# Tuning a minibinder against a cytokinin riboside 5'-monophosphate phosphoribohydrolase

The starting design was a 64-residue minibinder that laid one strand and two helices against its target, a cytokinin riboside 5'-monophosphate phosphoribohydrolase from unclassified Opitutales. All structures and binding outcomes here were computed, and none came from an experiment.

Target sequence: MELESITVYCGSAMVKNPAFAEAARDLGAEIARRKIRLIYGAGSRGLMGILADSALEGGGEVIGVVPRQFVPEVVHDGLSDIIYTDSISERKRLMSELGDAHIALAGGIGTLDEISEALQLLQLRETSNPCGFLNTANFYDRLFDFFDCAMSEGFLSEAHRKMVISDDTPCGLIEKLLAYKPDFDCPFWEKK

Starting design: MRVFAYRTRRGSIFIVRAGSRAARLLRRLASRFRIRHIYYYSLPPGSSDDEEVEELFRELEELR

This is the structural model for those sequences.
């Protein structure tokens, strides 16, 4: 598998634990070091700003996807390029389509919404794009416990559980994403 | 500023600066988005990009 672009989902809230900021910085640097294009939500604050600043400082290409609803002050002003969308829903879809792989940093409901849609598209084999979580400070452990429970109760197959990739480091996570191959077909139709 | 506005079959609109790397990326992926129309516009000079882009969205909504 070859990665030209990675989409990263994260929030704009200011974080308390510096480990999350450090992880965003390290991920941005690693993506730029690998000469992979960063696709993200265009925000200037919180983890979004830290991620983008780090990638740009590393000489990386950063494309932001901005819905028309955003006020200009929340948009990062140093991006390589901007794509405007007519809705927040289309921003999410375009971000998903532009990435060859998808990573969630620690975040809230918006981050979960974004990475869950990417996982659903992979489950349906609308894509073959790997999806992963940068699991800084064990932030996502309870979510992984939920997926394990869903699997044990029969709501999630073992093959689909394996879609949920994680690592503590950006390098380790990207290596796992590069190695991932889906081993299932769409459960509803024959389209890959 | 010059921009491309892409309208998909489902009615979604994307706007991007002409000649940008993002514009080239969208063109390579055009089949994924089921592009119905591509419009090319010169946006007025001296205005903020955000205001001019919003006005273009409004104009394109009226063309539906």
């Amino acid at each position: 598998m070859e990665l030209e672009s990675i989409t990263v989902y994260c929030g704009s809230a200011m974080v308390k634990n510096p480990a999350f900021a450090e992880a965003a910085r390290d991920l941005g640097a690693e993506i730029a070091r690998r000469k992979i294009r960063l696709i993200y939500g265009a925000g200037s604050r919180g983890l979004m700003g830290i991620l983008a600043d780090s990638a740009l400082e590393g000489g990386g290409e950063v494309i932001g996807v901005v819905p028309r609803q955003f006020v200009p002050e929340v948009v990062h002003d140093g991006l390589s390029d901007i794509i405007y969308t007519d809705s927040i829903s289309e921003r999410k879809r375009l971000m998903s389509e532009l990435g060859d792989a998808h990573i969630a940093l620690a975040g809230g409901i918006g981050t979960l919404d974004e990475i869950s849609e990417a996982l659903q598209l992979l489950q349906l084999r609308e894509t073959s794009n790997p999806c992963g979580f940068l699991n800084t400070a064990n932030f996502y452990d309870r979510l992984f416990d939920f997926f394990d429970c869903a699997m044990s109760e029969g709501f999630l197959s073992e093959a689909h559980r394996k879609m949920v990739i994680s690592d503590d480091t950006p390098c380790g996570l990207i290596e796992k994403l590069l190695a991932y191959k889906p081993d299932f077909d769409c459960p509803f139709w024959e389209k890959k | 500023m010059r921009v491309f506005a892409y309208r998909t079959r489902r009615g979604s609109i994307f706007i991007v600066r002409a000649g940008s790397r993002a514009a080239r990326l969208l063109r390579r992926l055009a089949s994924r988005f089921r592009i119905r129309h591509i419009y090319y516009y010169s946006l007025p000079p001296g205005s903020s990009d955000d205001e001019e882009v919003e006005e273009l969205f409004r104009e394109l909504e009226e063309l539906r």

The binder's second strand paired with the target's backbone at Y84 and D86. Its first helix lay across the target's I83, L94 and L98, while its second covered the target's Y84 and reached R68 and P72. This design was the first lead, and each round tested two substitutions on the current lead.

## Round 1: L25R+E61Y

The predicted effect of L25R+E61Y on binding was strongly detrimental. The binder's L25 had rested against the target's R37 and L98, and the binder's E61 had formed a salt bridge with the target's R68. The variant found no reliable pose, leaving the responsible change unclear.

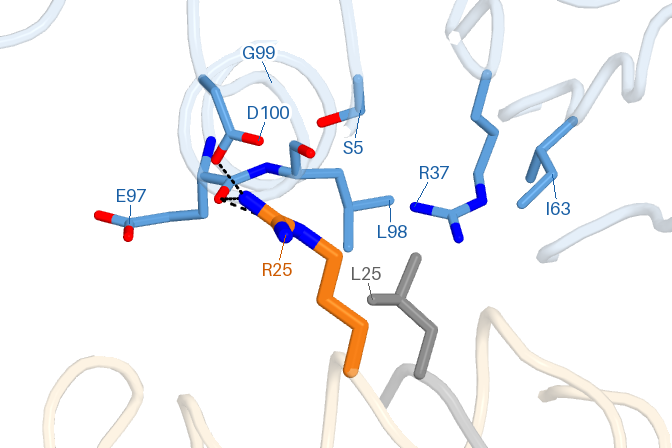
L25R near the target's R37, L98 and D100, with the old side chain gray, the new one orange and target residues blue. These views use one predicted model apiece and draw its polar contacts as dashes; the discussion ignores those that don't recur across predictions.

## Round 2: D50K+E54R

When D50K+E54R was modeled, the complex was essentially unaffected. The binder's K50 gave up the aspartate's hydrogen bond to the target's Y84 but lay against P72 and V75. Its R54 only grazed the target's R68, which the glutamate had salt-bridged. Neither acid appeared essential, and the lead stayed unchanged.

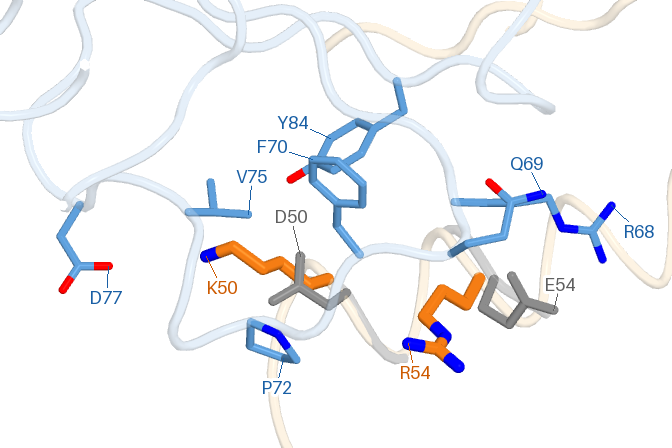
D50K+E54R among the target's R68, P72, V75 and Y84.

## Round 3: L26I+E54W

For this binder, L26I+E54W was predicted to help binding. Its I26 touched the target's I83, as leucine had. Its W54 traded the salt bridge for packing against the target's V66, P67, R68 and Y84, and its R32 gained a salt bridge to the target's D100. The broad indole ring plausibly covered this patch better, though it was not tested alone. The variant became the current lead.

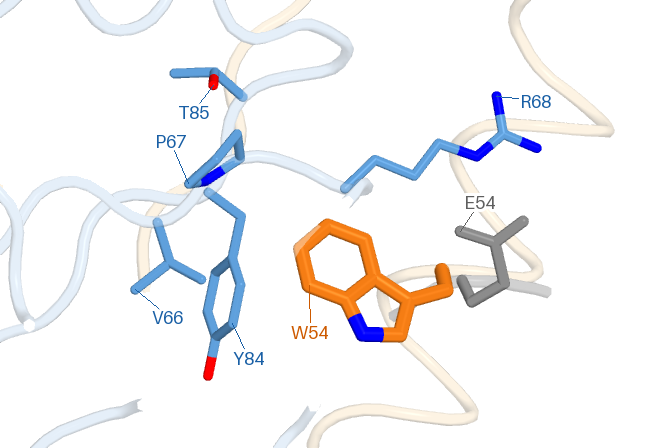
E54W beside the target's V66, P67, R68 and Y84.

## Round 4: I13L+R32K

The computed effect of I13L+R32K on binding was detrimental. The binder's L13 preserved the backbone hydrogen bonds to the target's D86. Its K32 touched the target's E97 but lost arginine's bond to that residue's backbone and its salt bridge to D100. Those losses may explain the decline, although leucine also favors strands less than isoleucine does.

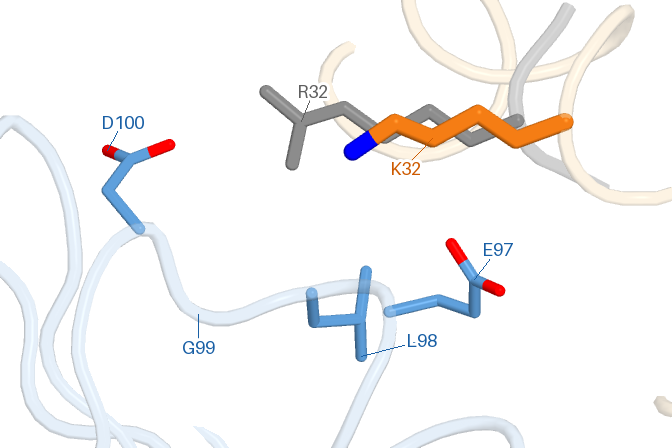
R32K near the target's E97, L98 and D100.

## Round 5: L29E+F57K

When L29E+F57K was modeled, the complex was severely destabilized. In the lead, the binder's L29 met the target's L98, and its F57 covered the target's Y84, T85 and D86. No credible pose remained, perhaps because both greasy contacts had been swapped for charges that are costly to bury.

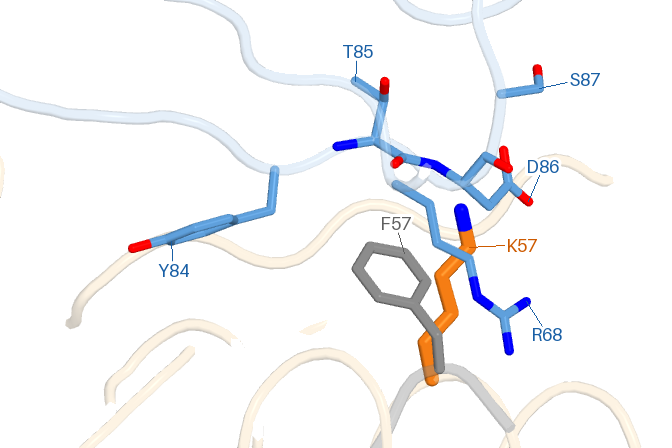
F57K, laid onto the earlier design's pose, by the target's R68, Y84, T85 and D86.

## Round 6: I15Y+L25E

I15Y+L25E was predicted to hinder binding greatly. The binder's I15 had paired its backbone with the target's Y84, and its L25 had leaned on the target's R37 and L98. The variant's placement was uncertain. Tyrosine may have crowded the strand, or glutamate may have suited the nonpolar contact poorly.

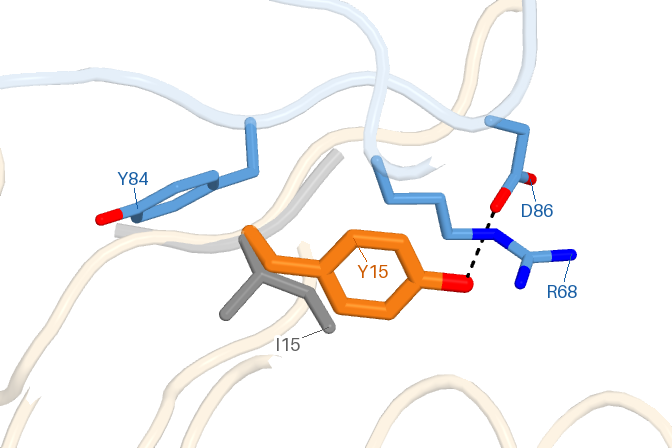
I15Y near the target's R68, Y84 and D86.

## Round 7: I26E+L29H

The modeled effect of I26E+L29H on binding was sharply unfavorable. The binder's I26 and L29 had nestled against the target's I83 and L98, respectively. With both made polar, no dependable pose emerged, suggesting that this helix face needed to stay hydrophobic.

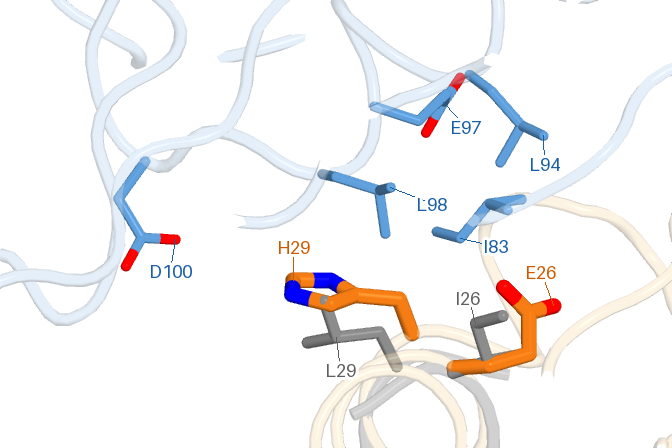
I26E+L29H near the target's I83, L94 and L98.

## Round 8: I13Q+R21K

Modeling I13Q+R21K left the complex much less stable. The binder's Q13 still hydrogen-bonded to the target's D86, but their backbone pairing disappeared. Its K21 retained the bond to the target's D81 while losing the salt bridge to the target's E61. A loosened strand was a plausible cause, though the two effects could not be separated.

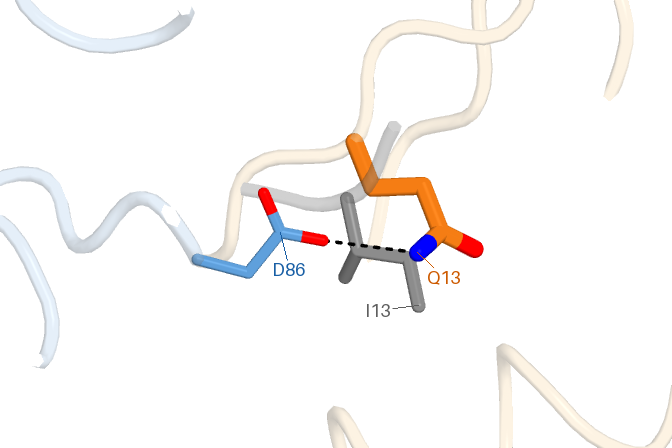
I13Q next to the target's D86.

## Round 9: L25R+L29H

For this binder, L25R+L29H was expected to hinder binding severely. Its R25 still touched the target's L98 and added salt bridges to E4 and D100, but sat near the target's positive R37. Its H29 lost hold of the target's L98, and its R32 lost the bridge to D100. The new polar contacts apparently could not make up for losing the leucines.

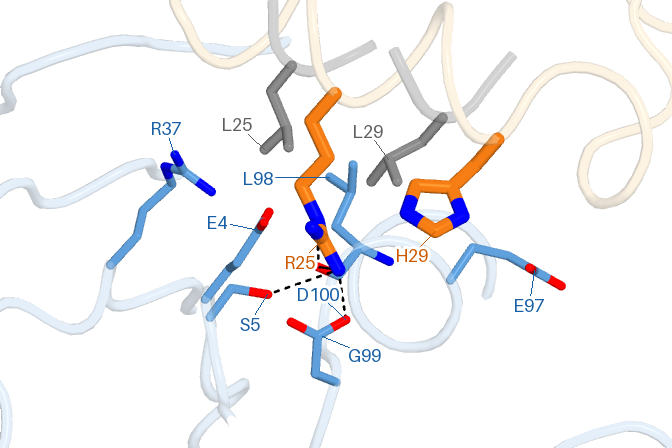
L25R+L29H among the target's E4, S5, R37, L98 and D100.

## Round 10: F14V+I15V

The predicted effect of F14V+I15V on binding was heavily detrimental. The binder's F14 had packed against the target's I83, T85 and L94, which V14 merely brushed. Its V15 kept the backbone pairing and packed against the target's Y84, so the missing aromatic ring seemed the likelier problem.

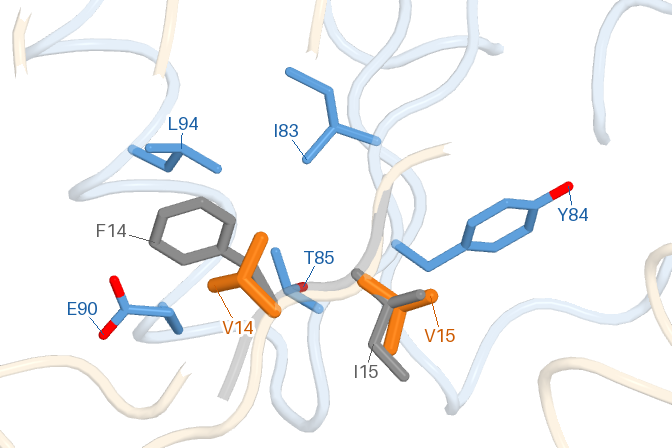
F14V+I15V by the target's I83, Y84, T85 and L94.

## Round 11: I26E+F57I

When I26E+F57I was modeled, the complex was greatly destabilized. The binder's I26 had contacted the target's I83, and its F57 had spanned the target's Y84 to D86. No trustworthy pose was found. Isoleucine preserved nonpolar character at position 57, but the accompanying glutamate prevented a fair test of it.

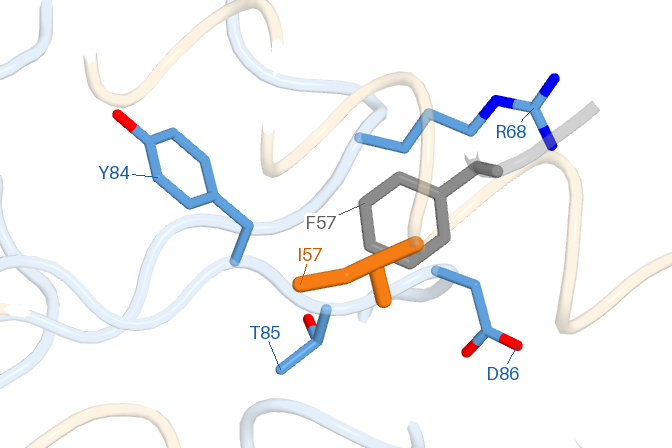
F57I, laid onto the earlier design's pose, by the target's R68, Y84, T85 and D86.

## Round 12: S12L+I15M

S12L+I15M was predicted to hinder binding badly. The binder's S12 had hydrogen-bonded to the target's E90, and its I15 had paired with the target's Y84. The variant never settled convincingly. Leucine has no hydroxyl and methionine lacks isoleucine's strand-favoring branch, so either might have contributed.

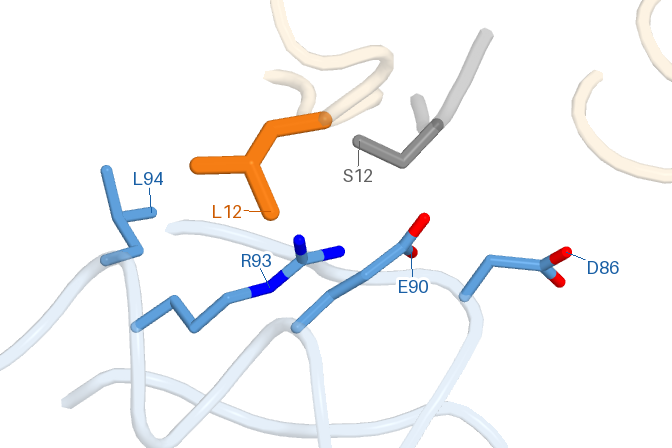
S12L near the target's D86, E90, R93 and L94.

## Round 13: R21M+D50F

The computed effect of R21M+D50F on binding was favorable. The binder's M21 lost the salt bridge to the target's E61, but packed against that residue and R37 and kept its backbone bond to D81. Its F50 exchanged a hydrogen bond to the target's Y84 for ring packing across P72, V75 and Y84, a largely nonpolar patch. Its R10 also gained a salt bridge to the target's E90, while its R32 lost the one to D100. Both substitutions were carried forward as the current lead.

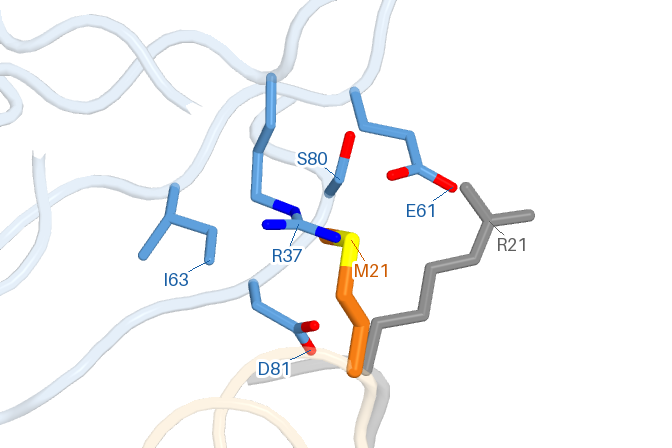
R21M among the target's R37, E61, I63 and D81.

## Round 14: I26D+V53I

When I26D+V53I was modeled, the complex was strongly destabilized. The binder's I53 met the target's Y84 just as valine had. Its D26, however, lost contact with the target's I83, and its M21 came away from the target's R37 and E61. As with glutamate earlier, an acid seemed ill suited to position 26.

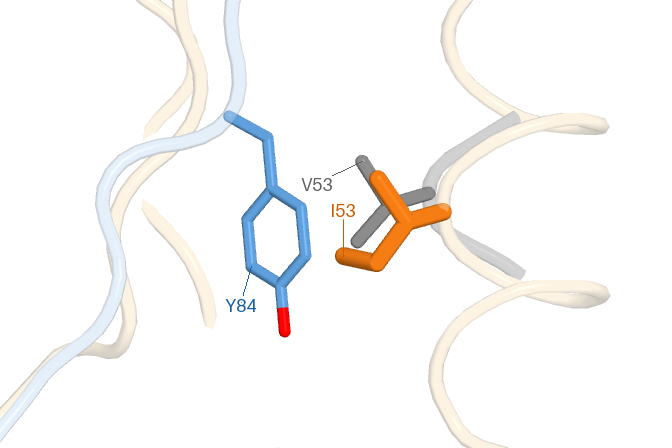
V53I beside the target's Y84.

## Round 15: S12A+V16L

For this binder, S12A+V16L was predicted to hinder binding substantially. Its A12 still touched the target's E90 but could not offer serine's hydrogen bond. Its L16 packed against the target's I83, which valine had only skimmed, while its I15 lost side-chain contact with the target's Y84. Either loss could have mattered.

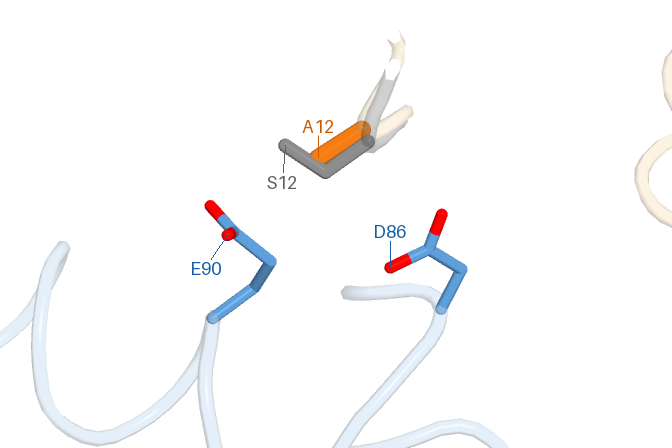
S12A near the target's D86 and E90.

## Round 16: F14E+I26V

The modeled effect of F14E+I26V on binding was very unfavorable. Both binder positions had touched the target's I83, with F14 also reaching T85 and L94. No reliable pose survived. Replacing that ring with a charge seemed more disruptive than trimming isoleucine to valine, though neither change was isolated.

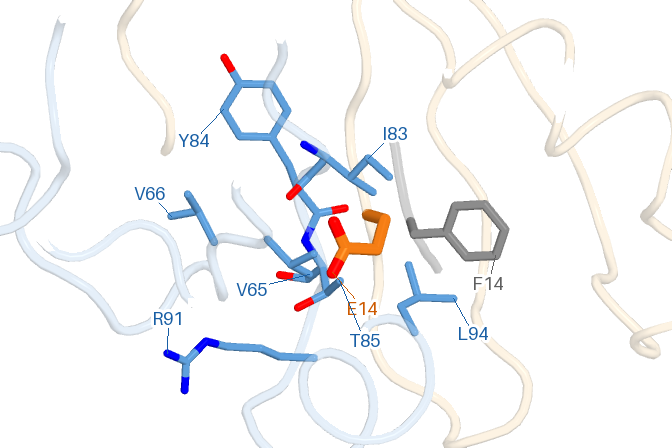
F14E, laid onto the earlier design's pose, among the target's I83, T85, R91 and L94.

## Round 17: F33Y+W54E

Modeling F33Y+W54E produced a far less stable complex. The binder's Y33 added hydrogen bonds to the target's backbone at R93 and L94 but lost phenylalanine's contact with L98. Its E54 restored the salt bridge to the target's R68 at the cost of packing on Y84. Polar bonds again seemed a poor trade for nonpolar contact.

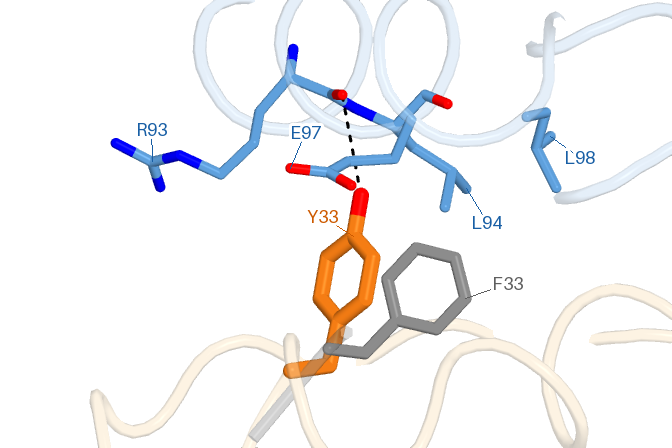
F33Y by the target's R93, L94, E97 and L98.

## Round 18: V16I+F50A

V16I+F50A was expected to hinder binding. The binder's I16 gained packing against the target's I83, but its A50 lost the target's P72 and V75 and scarcely reached Y84. Its I15 and L29 also lost packing on the target's Y84 and L98, respectively. The result fit a useful role for F50, although enlarging position 16 may have contributed.

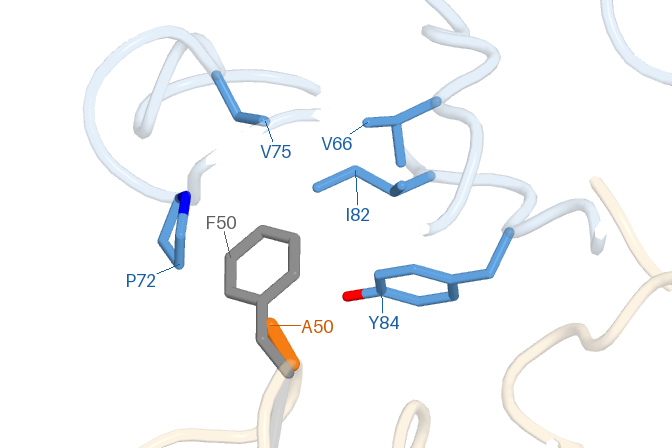
F50A near the target's P72, V75 and Y84.

## What this target wants from a binder

The best design came from round 13 and carried R21M+L26I+D50F+E54W. It was predicted to bind far better than the start, with a confidently modeled interface.

Final design: MRVFAYRTRRGSIFIVRAGSMAARLIRRLASRFRIRHIYYYSLPPGSSDFEEVWELFRELEELR

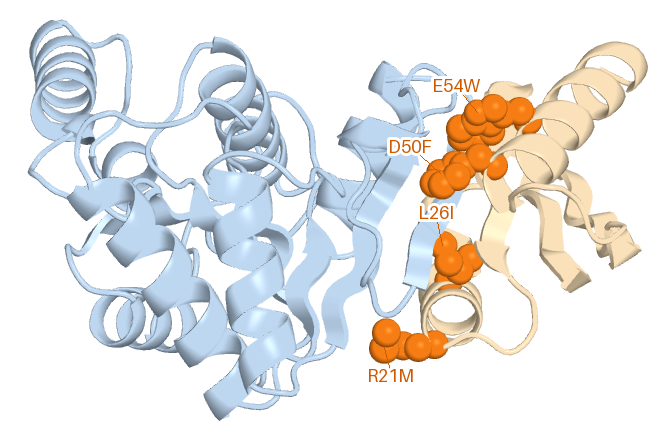
The final complex, with the target pale blue, the binder pale orange and side chains that differ from the start as orange spheres.

The predictions favored a paired strand flanked by hydrophobic helix faces. On the binder's strand, that meant branched isoleucines at 13 and 15 pairing with the target's D86 and Y84, a large ring at 14 against I83 and L94, and serine at 12 bonding to E90.

On the binder's first helix, they favored nonpolar A22, L25, I26, L29 and F33 over the target's I83, L94 and L98, with M21 and R32 at the edges. On its second, they favored aromatic F50, W54 and F57, alongside V53, around the target's Y84.

Because substitutions came in pairs, these individual preferences remain inferences. The predictions argued against putting charges at binder positions 14, 25, 26, 29 or 57, shrinking the rings at 14 or 50, enlarging V16, and giving up nonpolar packing to gain a salt bridge.